# Mutational analysis of a nanobody against a heavy-metal-associated domain

A glutamate projects from one helix of the target, a heavy-metal-associated domain-containing protein from Acidocella sp., placing a negative charge among glycine, alanine and valine residues. This surface was the site for a designed 116-residue nanobody. Every structure and every effect on binding described here was computed rather than measured.

Target sequence: MTGIQKAEGQWHEFAVPEMHCGGCVRAIEAAVKAVEPDALVVAELEARRVKVKGTLAAGVYQEAIEGAGFDARLV

Starting nanobody: QVQLVESGGGLVQPRGSLRLSCAASGFTVSSYIMSWYRQAPGKEREMVSTILEKYNVINYSDSVKGRFTISRDNAKNTVYLHMNSLKPEDTAVYYCNAQSRGVSPWGQGTQVTVSS

The two are predicted to dock like this:
């Protein structure tokens, strides 16, 4: 019998140098959750880092962050 | 000039169907994250469905899974939302959105009303 569980996510980390405020964080989180509602998003504002745990390719999250208006570089 | 125009809304009976259209100009829908959102009176705007063709990503909110289908027609530069098995709870203004670097246009919205 095979156990059924939600797809395992992987953490991906992005440098987001233009992320300066809570409003920026909310916009990035909304953009990532539009592509994957169950993704976890952790923003470290002082470090200018966004971490995403999800089941999609890292490029998807990079495009979502950039779609919100912020350059993003996979770390 | 970047623009999105939603259409296809209207009044429909429960269990009915509608197809919404989001016609884009100034950019190519297949190159961007395209989403449908909706906002019911007194509620916050919520994501309904998202498509990112480049990575073959399609997602739906739990409230619409199995009933709604997002698609696109690249020749017409248009994204569709096919809505089936409509419920009164689906009554809302539906918005199309494109996520693009530095530009994230929204359309004007199209009203969908499902009679109770």
């Amino acid at each position: 019998m095979t156990g059924i569980q939600k797809a395992e996510g992987q953490w991906h980390e992005f440098a987001v140098p233009e992320m300066h405020c809570g409003g920026c964080v909310r916009a990035i989180e909304a953009a990532v959750k539009a592509v994957e509602p169950d993704a976890l998003v952790v923003a470290e504002l002082e470090a200018r880092r966004v971490k995403v745990k999800g089941t999609l390719a890292a490029g998807v999250y990079q495009e979502a962050i950039e779609g919100a208006g912020f350059d993003a570089r996979l770390v | 000039q970047v623009q999105l125009v939603e259409s296809g809304g209207g009044l429909v009976q429960p269990r009915g169907s509608l197809r919404l259209s989001c016609a884009a100009s100034g950019f190519t829908v297949s190159s961007y994250i395209m989403s449908w959102y909706r906002q019911a009176p007194g509620k916050e705007r919520e994501m309904v469905s998202t498509i990112l063709e480049k990575y073959n990503v399609i997602n739906y909110s739990d409230s619409v899974k199995g009933r709604f289908t997002i698609s696109r027609d690249n020749a017409k530069n248009t994204v569709y939302l096919h809505m089936n098995s409509l419920k009164p709870e689906d009554t809302a203004v539906y918005y199309c959105n494109a996520q693009s670097r530095g530009v994230s246009p929204w359309g004007q919205g199209t009203q969908v009303t499902v009679s109770s």

Numbering runs sequentially along each chain and follows no antibody convention. In the starting model, the binder's CDR2 loop reached target Glu63 and the nonpolar surface beside it, with Ile33 of CDR1 alongside. CDR3 lay near target Glu66, Gly67 and Asp71. In each round, a script introduced mutations into the parent sequence, meaning the best design up to that point.

## Round 1: L52N and R101K

Taken together, L52N and R101K appeared to strongly disfavor predicted binding. In the parent sequence, binder Leu52 of CDR2 grazed target Val60 and Glu63, while Arg101 of CDR3 formed salt bridges with target Glu66 and Asp71. The variant could not be placed reliably, so there were no new contacts to explain the loss.

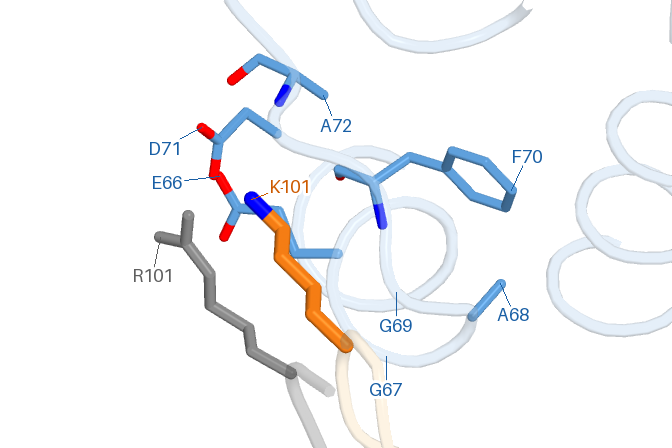
R101K is overlaid on the parent pose near target Glu66 and Asp71, with the old side chain gray, the new one orange and target residues blue. Dashes in these pictures mark polar contacts in a single prediction; the text counts only contacts that most of the models share.

## Round 2: L52A and R101I

If tested, L52A with R101I was expected to come out far behind the parent sequence. No dependable pose emerged. Alanine offered less nonpolar surface toward target Val60, and isoleucine removed the binder's positive charge beside target Glu66 and Asp71. Either change could have contributed.

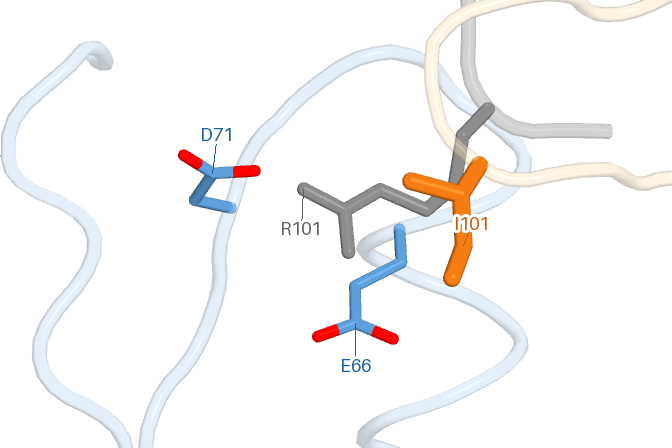
R101I is shown with target Glu66 and Asp71.

## Round 3: I33Y and Y55L

The computed binding outlook for I33Y with Y55L was strongly negative. Binder Ile33 had rested against target Val35, Glu63 and Ala64, and Tyr55 of CDR2 had covered target Ala57, Gly59, Val60 and Glu63. The new pose was uncertain, but a ring may have crowded the first site while leucine covered too little of the second.

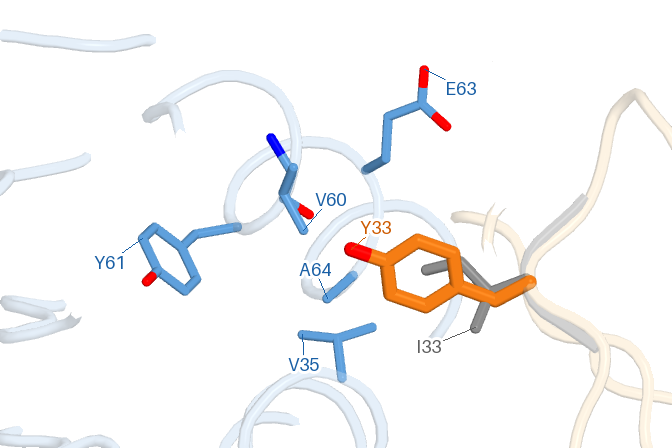
I33Y is overlaid on the parent pose near target Val35, Glu63 and Ala64.

## Round 4: Y55H and S104R

When Y55H and S104R were introduced, the predicted verdict for binding was impairment. Binder Ser104, in CDR3, had hydrogen-bonded to the backbone of target Gly67, a close approach that a long arginine might not reproduce. Histidine also offered a smaller, more polar ring than binder Tyr55. Without a reliable pose, both explanations remained tentative.

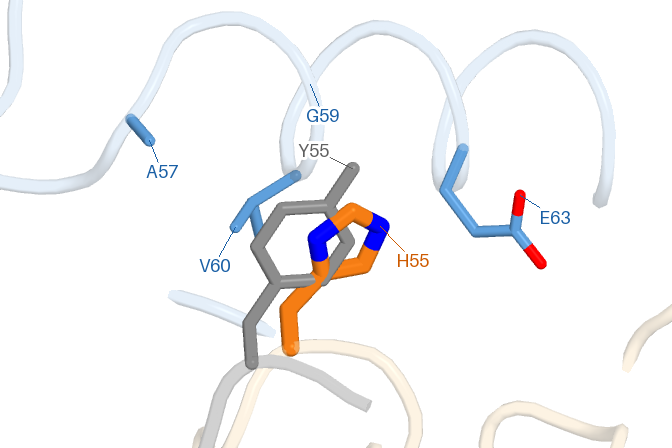
Y55H is shown with target Ala57, Gly59, Val60 and Glu63.

## Round 5: I33M and Y55I

As a pair, I33M and Y55I appeared to weigh heavily against modelled binding, and the variant found no convincing position. Both new binder residues were hydrophobic, which suggested that nonpolar character alone was insufficient around target Val35 and Val60. Shape probably mattered at one or both positions.

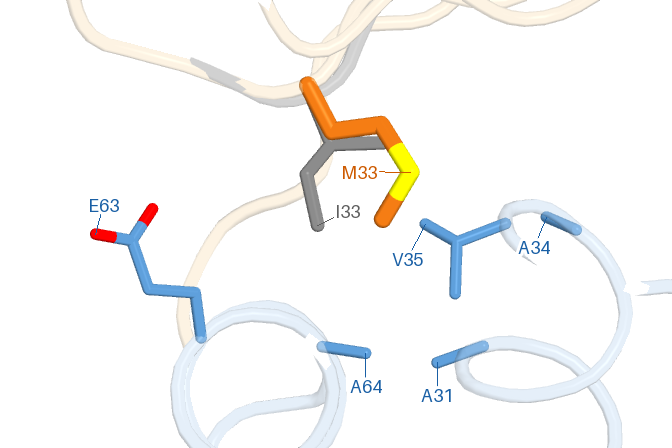
I33M is overlaid on the parent pose near target Val35, Glu63 and Ala64.

## Round 6: I33L and Y55F

A design carrying I33L and Y55F was predicted to fall far behind the parent sequence. These conservative mutations merely moved a branch in binder residue 33 and removed the hydroxyl from residue 55, yet no trustworthy pose remained. The old contacts did not explain so large an effect, since no hydrogen bond to the target had been seen for Tyr55.

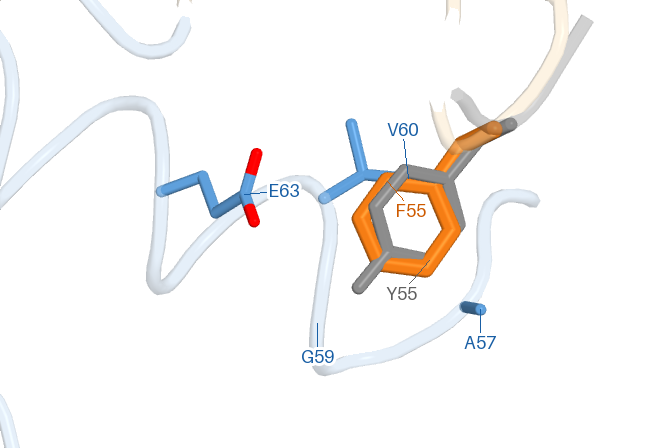
Y55F is shown with target Ala57, Gly59, Val60 and Glu63.

## Round 7: L52V and K54R

For L52V with K54R, the predicted binding outlook was neutral, and the parent sequence was retained. Binder Val52 leaned on target Val35, replacing leucine's glancing contact with Val60 and Glu63. Binder Arg54 preserved the salt bridge that lysine had made with target Glu63, suggesting that either positive side chain could serve.

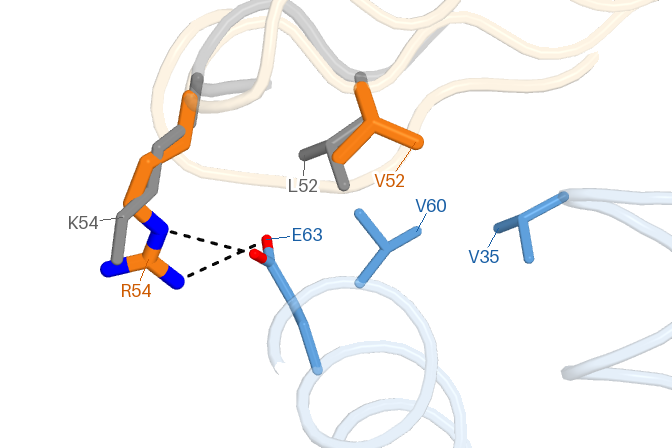
L52V and K54R are shown with target Val35, Val60 and Glu63.

## Round 8: Y55H and S104P

With Y55H and S104P introduced, the computed verdict was severe impairment, and the binder's placement was unresolved. This variant differed from that of round 4 only at binder position 104, so proline seemed less acceptable there than arginine. Its rigid ring and inability to donate a hydrogen bond may have suited the backbone of target Gly67 poorly.

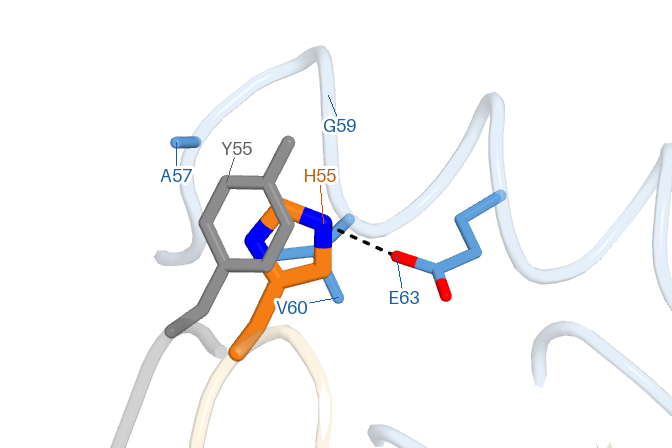
Y55H is drawn beside target Ala57, Gly59, Val60 and Glu63.

## Round 9: V57M and R101A

Taken together, V57M and R101A appeared highly unfavorable to predicted binding. Binder Val57, in CDR2, had nestled against target Leu56 and Val60, where methionine may have been too long. Alanine at binder position 101 could not pair with target Glu66 or Asp71. No credible pose was obtained, and the starting design remained the parent sequence.

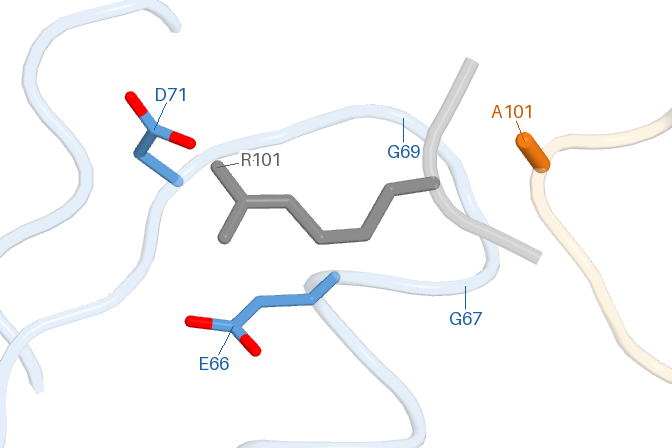
R101A is shown with target Glu66, Gly67, Gly69 and Asp71.

## Round 10: Q99R and R101K

If tested, Q99R with R101K was expected to come out ahead of the parent sequence, and both CDR3 mutations were carried forward. Binder Gln99 had touched target Ala31 and Gly67, whereas Arg99 kept only Gly67. Binder Lys101 gave up arginine's salt bridges and just brushed target Glu66 and Gly67, while neighboring Gly102 gained a backbone-to-backbone hydrogen bond with target Glu66.

The original salt bridges were therefore dispensable in this setting. Extra positive charge near an acidic surface may have helped, although neither mutation was tried alone.

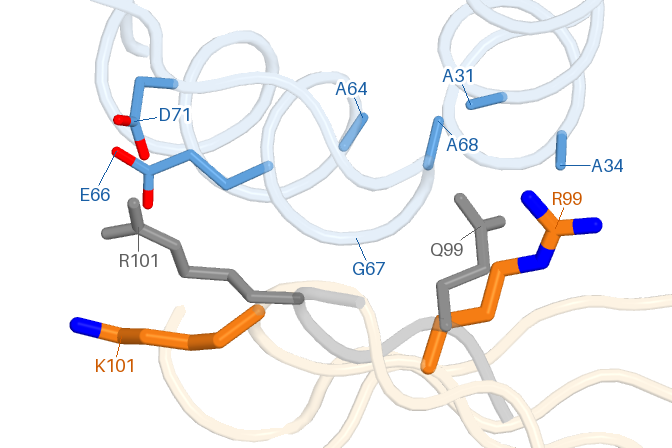
Q99R and R101K are shown with target Ala31, Glu66, Gly67 and Asp71.

## Round 11: N59E and G102F

The modelled binding outlook for N59E with G102F was strongly negative. Binder Asn59, in CDR2, had hydrogen-bonded to the backbone of target Val35 and touched Pro37. The variant had no well-defined pose. Glutamate may have been repelled by target Glu36, or phenylalanine may have fitted poorly where binder Gly102 had met the backbone of target Glu66.

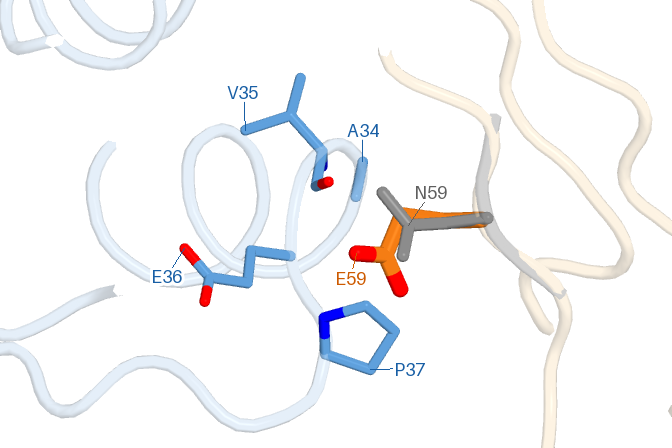
N59E is overlaid on the parent pose near target Val35, Glu36 and Pro37.

## Round 12: N59V and G102K

When N59V and G102K were introduced, the predicted verdict was improvement, and this variant became the parent sequence. Binder Val59 exchanged asparagine's hydrogen bond for nonpolar contact with target Val35 and still touched Pro37. Binder Lys102 lost glycine's backbone bond and only skimmed target Asp71.

Elsewhere, binder Lys101 settled against target Glu66, while binder Thr50 and Val57 lost contact with target Val35 and Val60, respectively. A better hydrophobic match at position 59, added positive charge in CDR3, or both may have outweighed these losses.

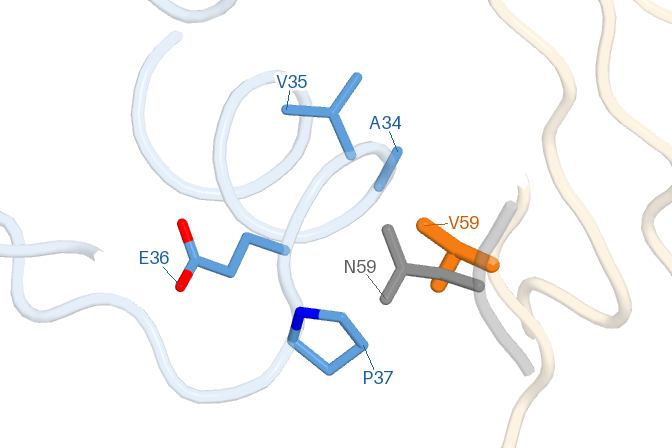
N59V is shown with target Ala34, Val35, Glu36 and Pro37.

## Round 13: Y55L and S100F

In combination, Y55L and S100F appeared to sharply disfavor computed binding, leaving the pose in doubt. Binder Tyr55 had lain across target Ala57, Gly59 and Val60, and Ser100 of CDR3 had lightly touched target Glu66 and Gly67. Losing the flat ring or adding bulk beside the helix could each have disturbed the fit.

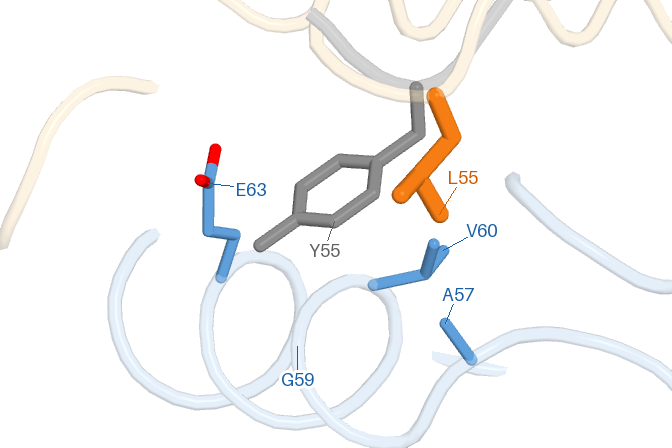
Y55L is overlaid on the parent pose near target Ala57, Gly59 and Val60.

## Round 14: S31T and K54R

A design carrying S31T and K54R was predicted to come out about level with the parent sequence and was not adopted. Binder position 31, in CDR1, made no persistent target contact as either serine or threonine. Binder Arg54 again maintained the salt bridge to target Glu63, consistent with round 7.

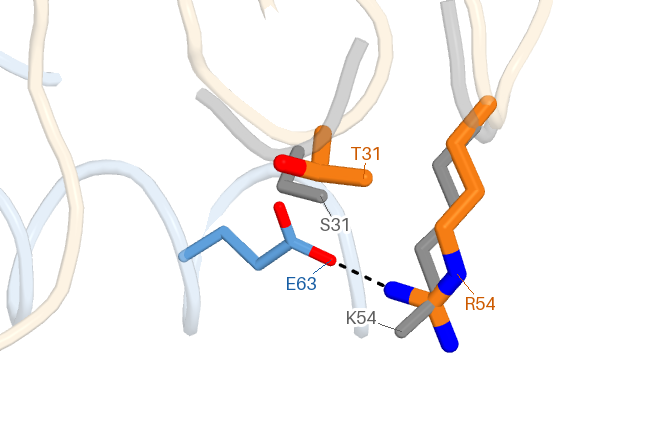
K54R and S31T are shown with target Glu63.

## Round 15: Y55V and S100L

For Y55V with S100L, the predicted binding outlook was very poor, and no reliable complex emerged. Valine was probably too short to replace the binder's tyrosine over target Ala57, Gly59 and Val60. As in round 13, however, the enlargement of binder Ser100 offered an alternative explanation.

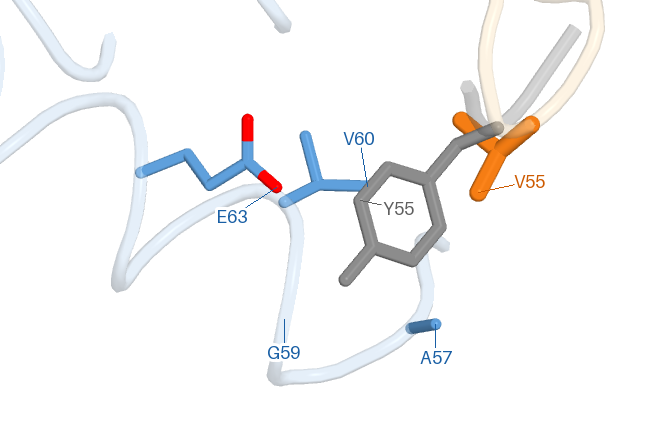
Y55V is overlaid on the parent pose near target Ala57, Gly59 and Val60.

## Round 16: V57Y and K102Y

With V57Y and K102Y introduced, the computed verdict for binding was severe impairment. Binder Tyr57 kept valine's contact with target Leu56 and added a hydrogen bond to the backbone of target Val35. Binder Tyr102 made no lasting contact where lysine had grazed target Asp71. Binder Met47 and Leu52 newly touched target Pro37 and Val35, respectively, and binder Tyr55 hydrogen-bonded to the backbone of target Gly59.

Against these gains, Tyr55 left target Ala57, and binder Lys54 lost its salt bridge to target Glu63. The larger ring may have displaced CDR2 while CDR3 lost useful charge, costs that the new contacts apparently did not repay.

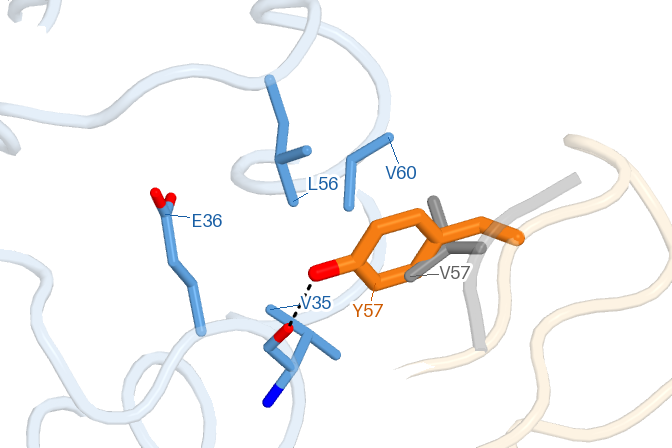
V57Y is shown with target Val35, Glu36, Leu56 and Val60.

## Round 17: L52N and Y55G

Taken together, L52N and Y55G appeared to strongly disfavor predicted binding, and the binder could not be positioned with confidence. Glycine removed the ring that had covered target Ala57, Gly59 and Val60, and asparagine put a polar amide nearby. Together they probably deprived CDR2 of much of its nonpolar contact surface.

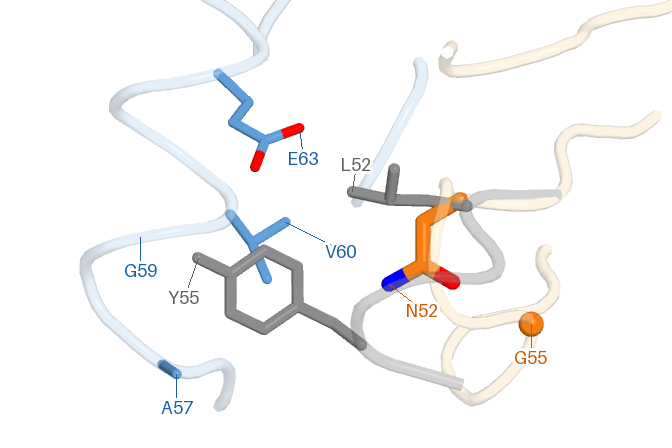
Y55G and L52N are overlaid on the parent pose near target Ala57, Gly59, Val60 and Glu63.

## Round 18: L52F and V103D

If tested, L52F with V103D was expected to come out ahead of the parent sequence, and both mutations were kept. Binder Phe52 lay against target Val60 and Glu63, which leucine had scarcely reached. Binder position 103, in CDR3, had no sustained target contact before or after. Better filling by the ring was thus the more evident explanation, although an indirect effect of aspartate could not be excluded.

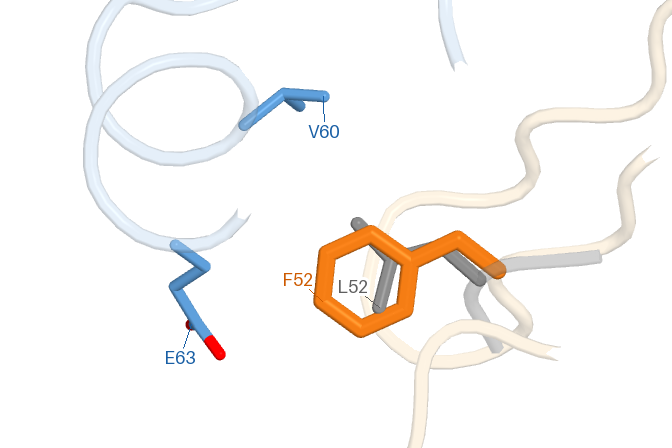
L52F is shown with target Val60 and Glu63.

## The design carrying L52F, N59V, Q99R, R101K, G102K and V103D

The best design combined the mutations of rounds 10, 12 and 18. Its predicted binding was far better than that of the starting nanobody, and its interface was modelled with confidence.

Final nanobody: QVQLVESGGGLVQPRGSLRLSCAASGFTVSSYIMSWYRQAPGKEREMVSTIFEKYNVIVYSDSVKGRFTISRDNAKNTVYLHMNSLKPEDTAVYYCNARSKKDSPWGQGTQVTVSS

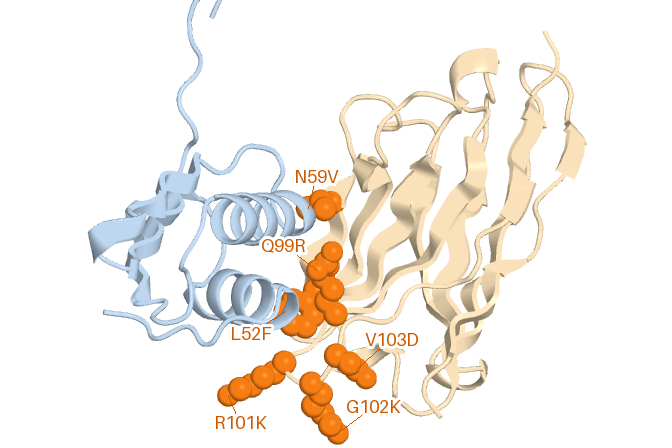
The whole final complex is shown with the target pale blue, the binder pale orange and side chains that differ from the start as orange spheres.

## What the predictions favored at this site

The predictions favored a CDR2 that covered the surface around target Val60 with aromatic residues, Phe52 and Tyr55, and met target Glu63 with lysine or arginine at position 54. Compact valines at binder positions 57 and 59 suited target Leu56, Val60, Val35 and Pro37. Binder Ile33 and framework Met47 supplied further nonpolar contact, while the small polar Thr50 and Ser104 hydrogen-bonded to the target backbone at Ala34 and Gly67, respectively. Met47 and Thr50 were never varied. In CDR3, the favored designs carried positive side chains at positions 99, 101 and 102, near the acidic region around target Glu66 and Asp71, without requiring salt bridges.

Because mutations came in pairs, the cautions for single positions remained inferences. Every variant that replaced binder Ile33, Tyr55 or Ser104 fared worse, even with conservative changes at the first two. The predictions likewise went against designs with alanine or asparagine at position 52, larger side chains at 57 or 100, glutamate at 59, an uncharged residue at 101 or an aromatic ring at 102.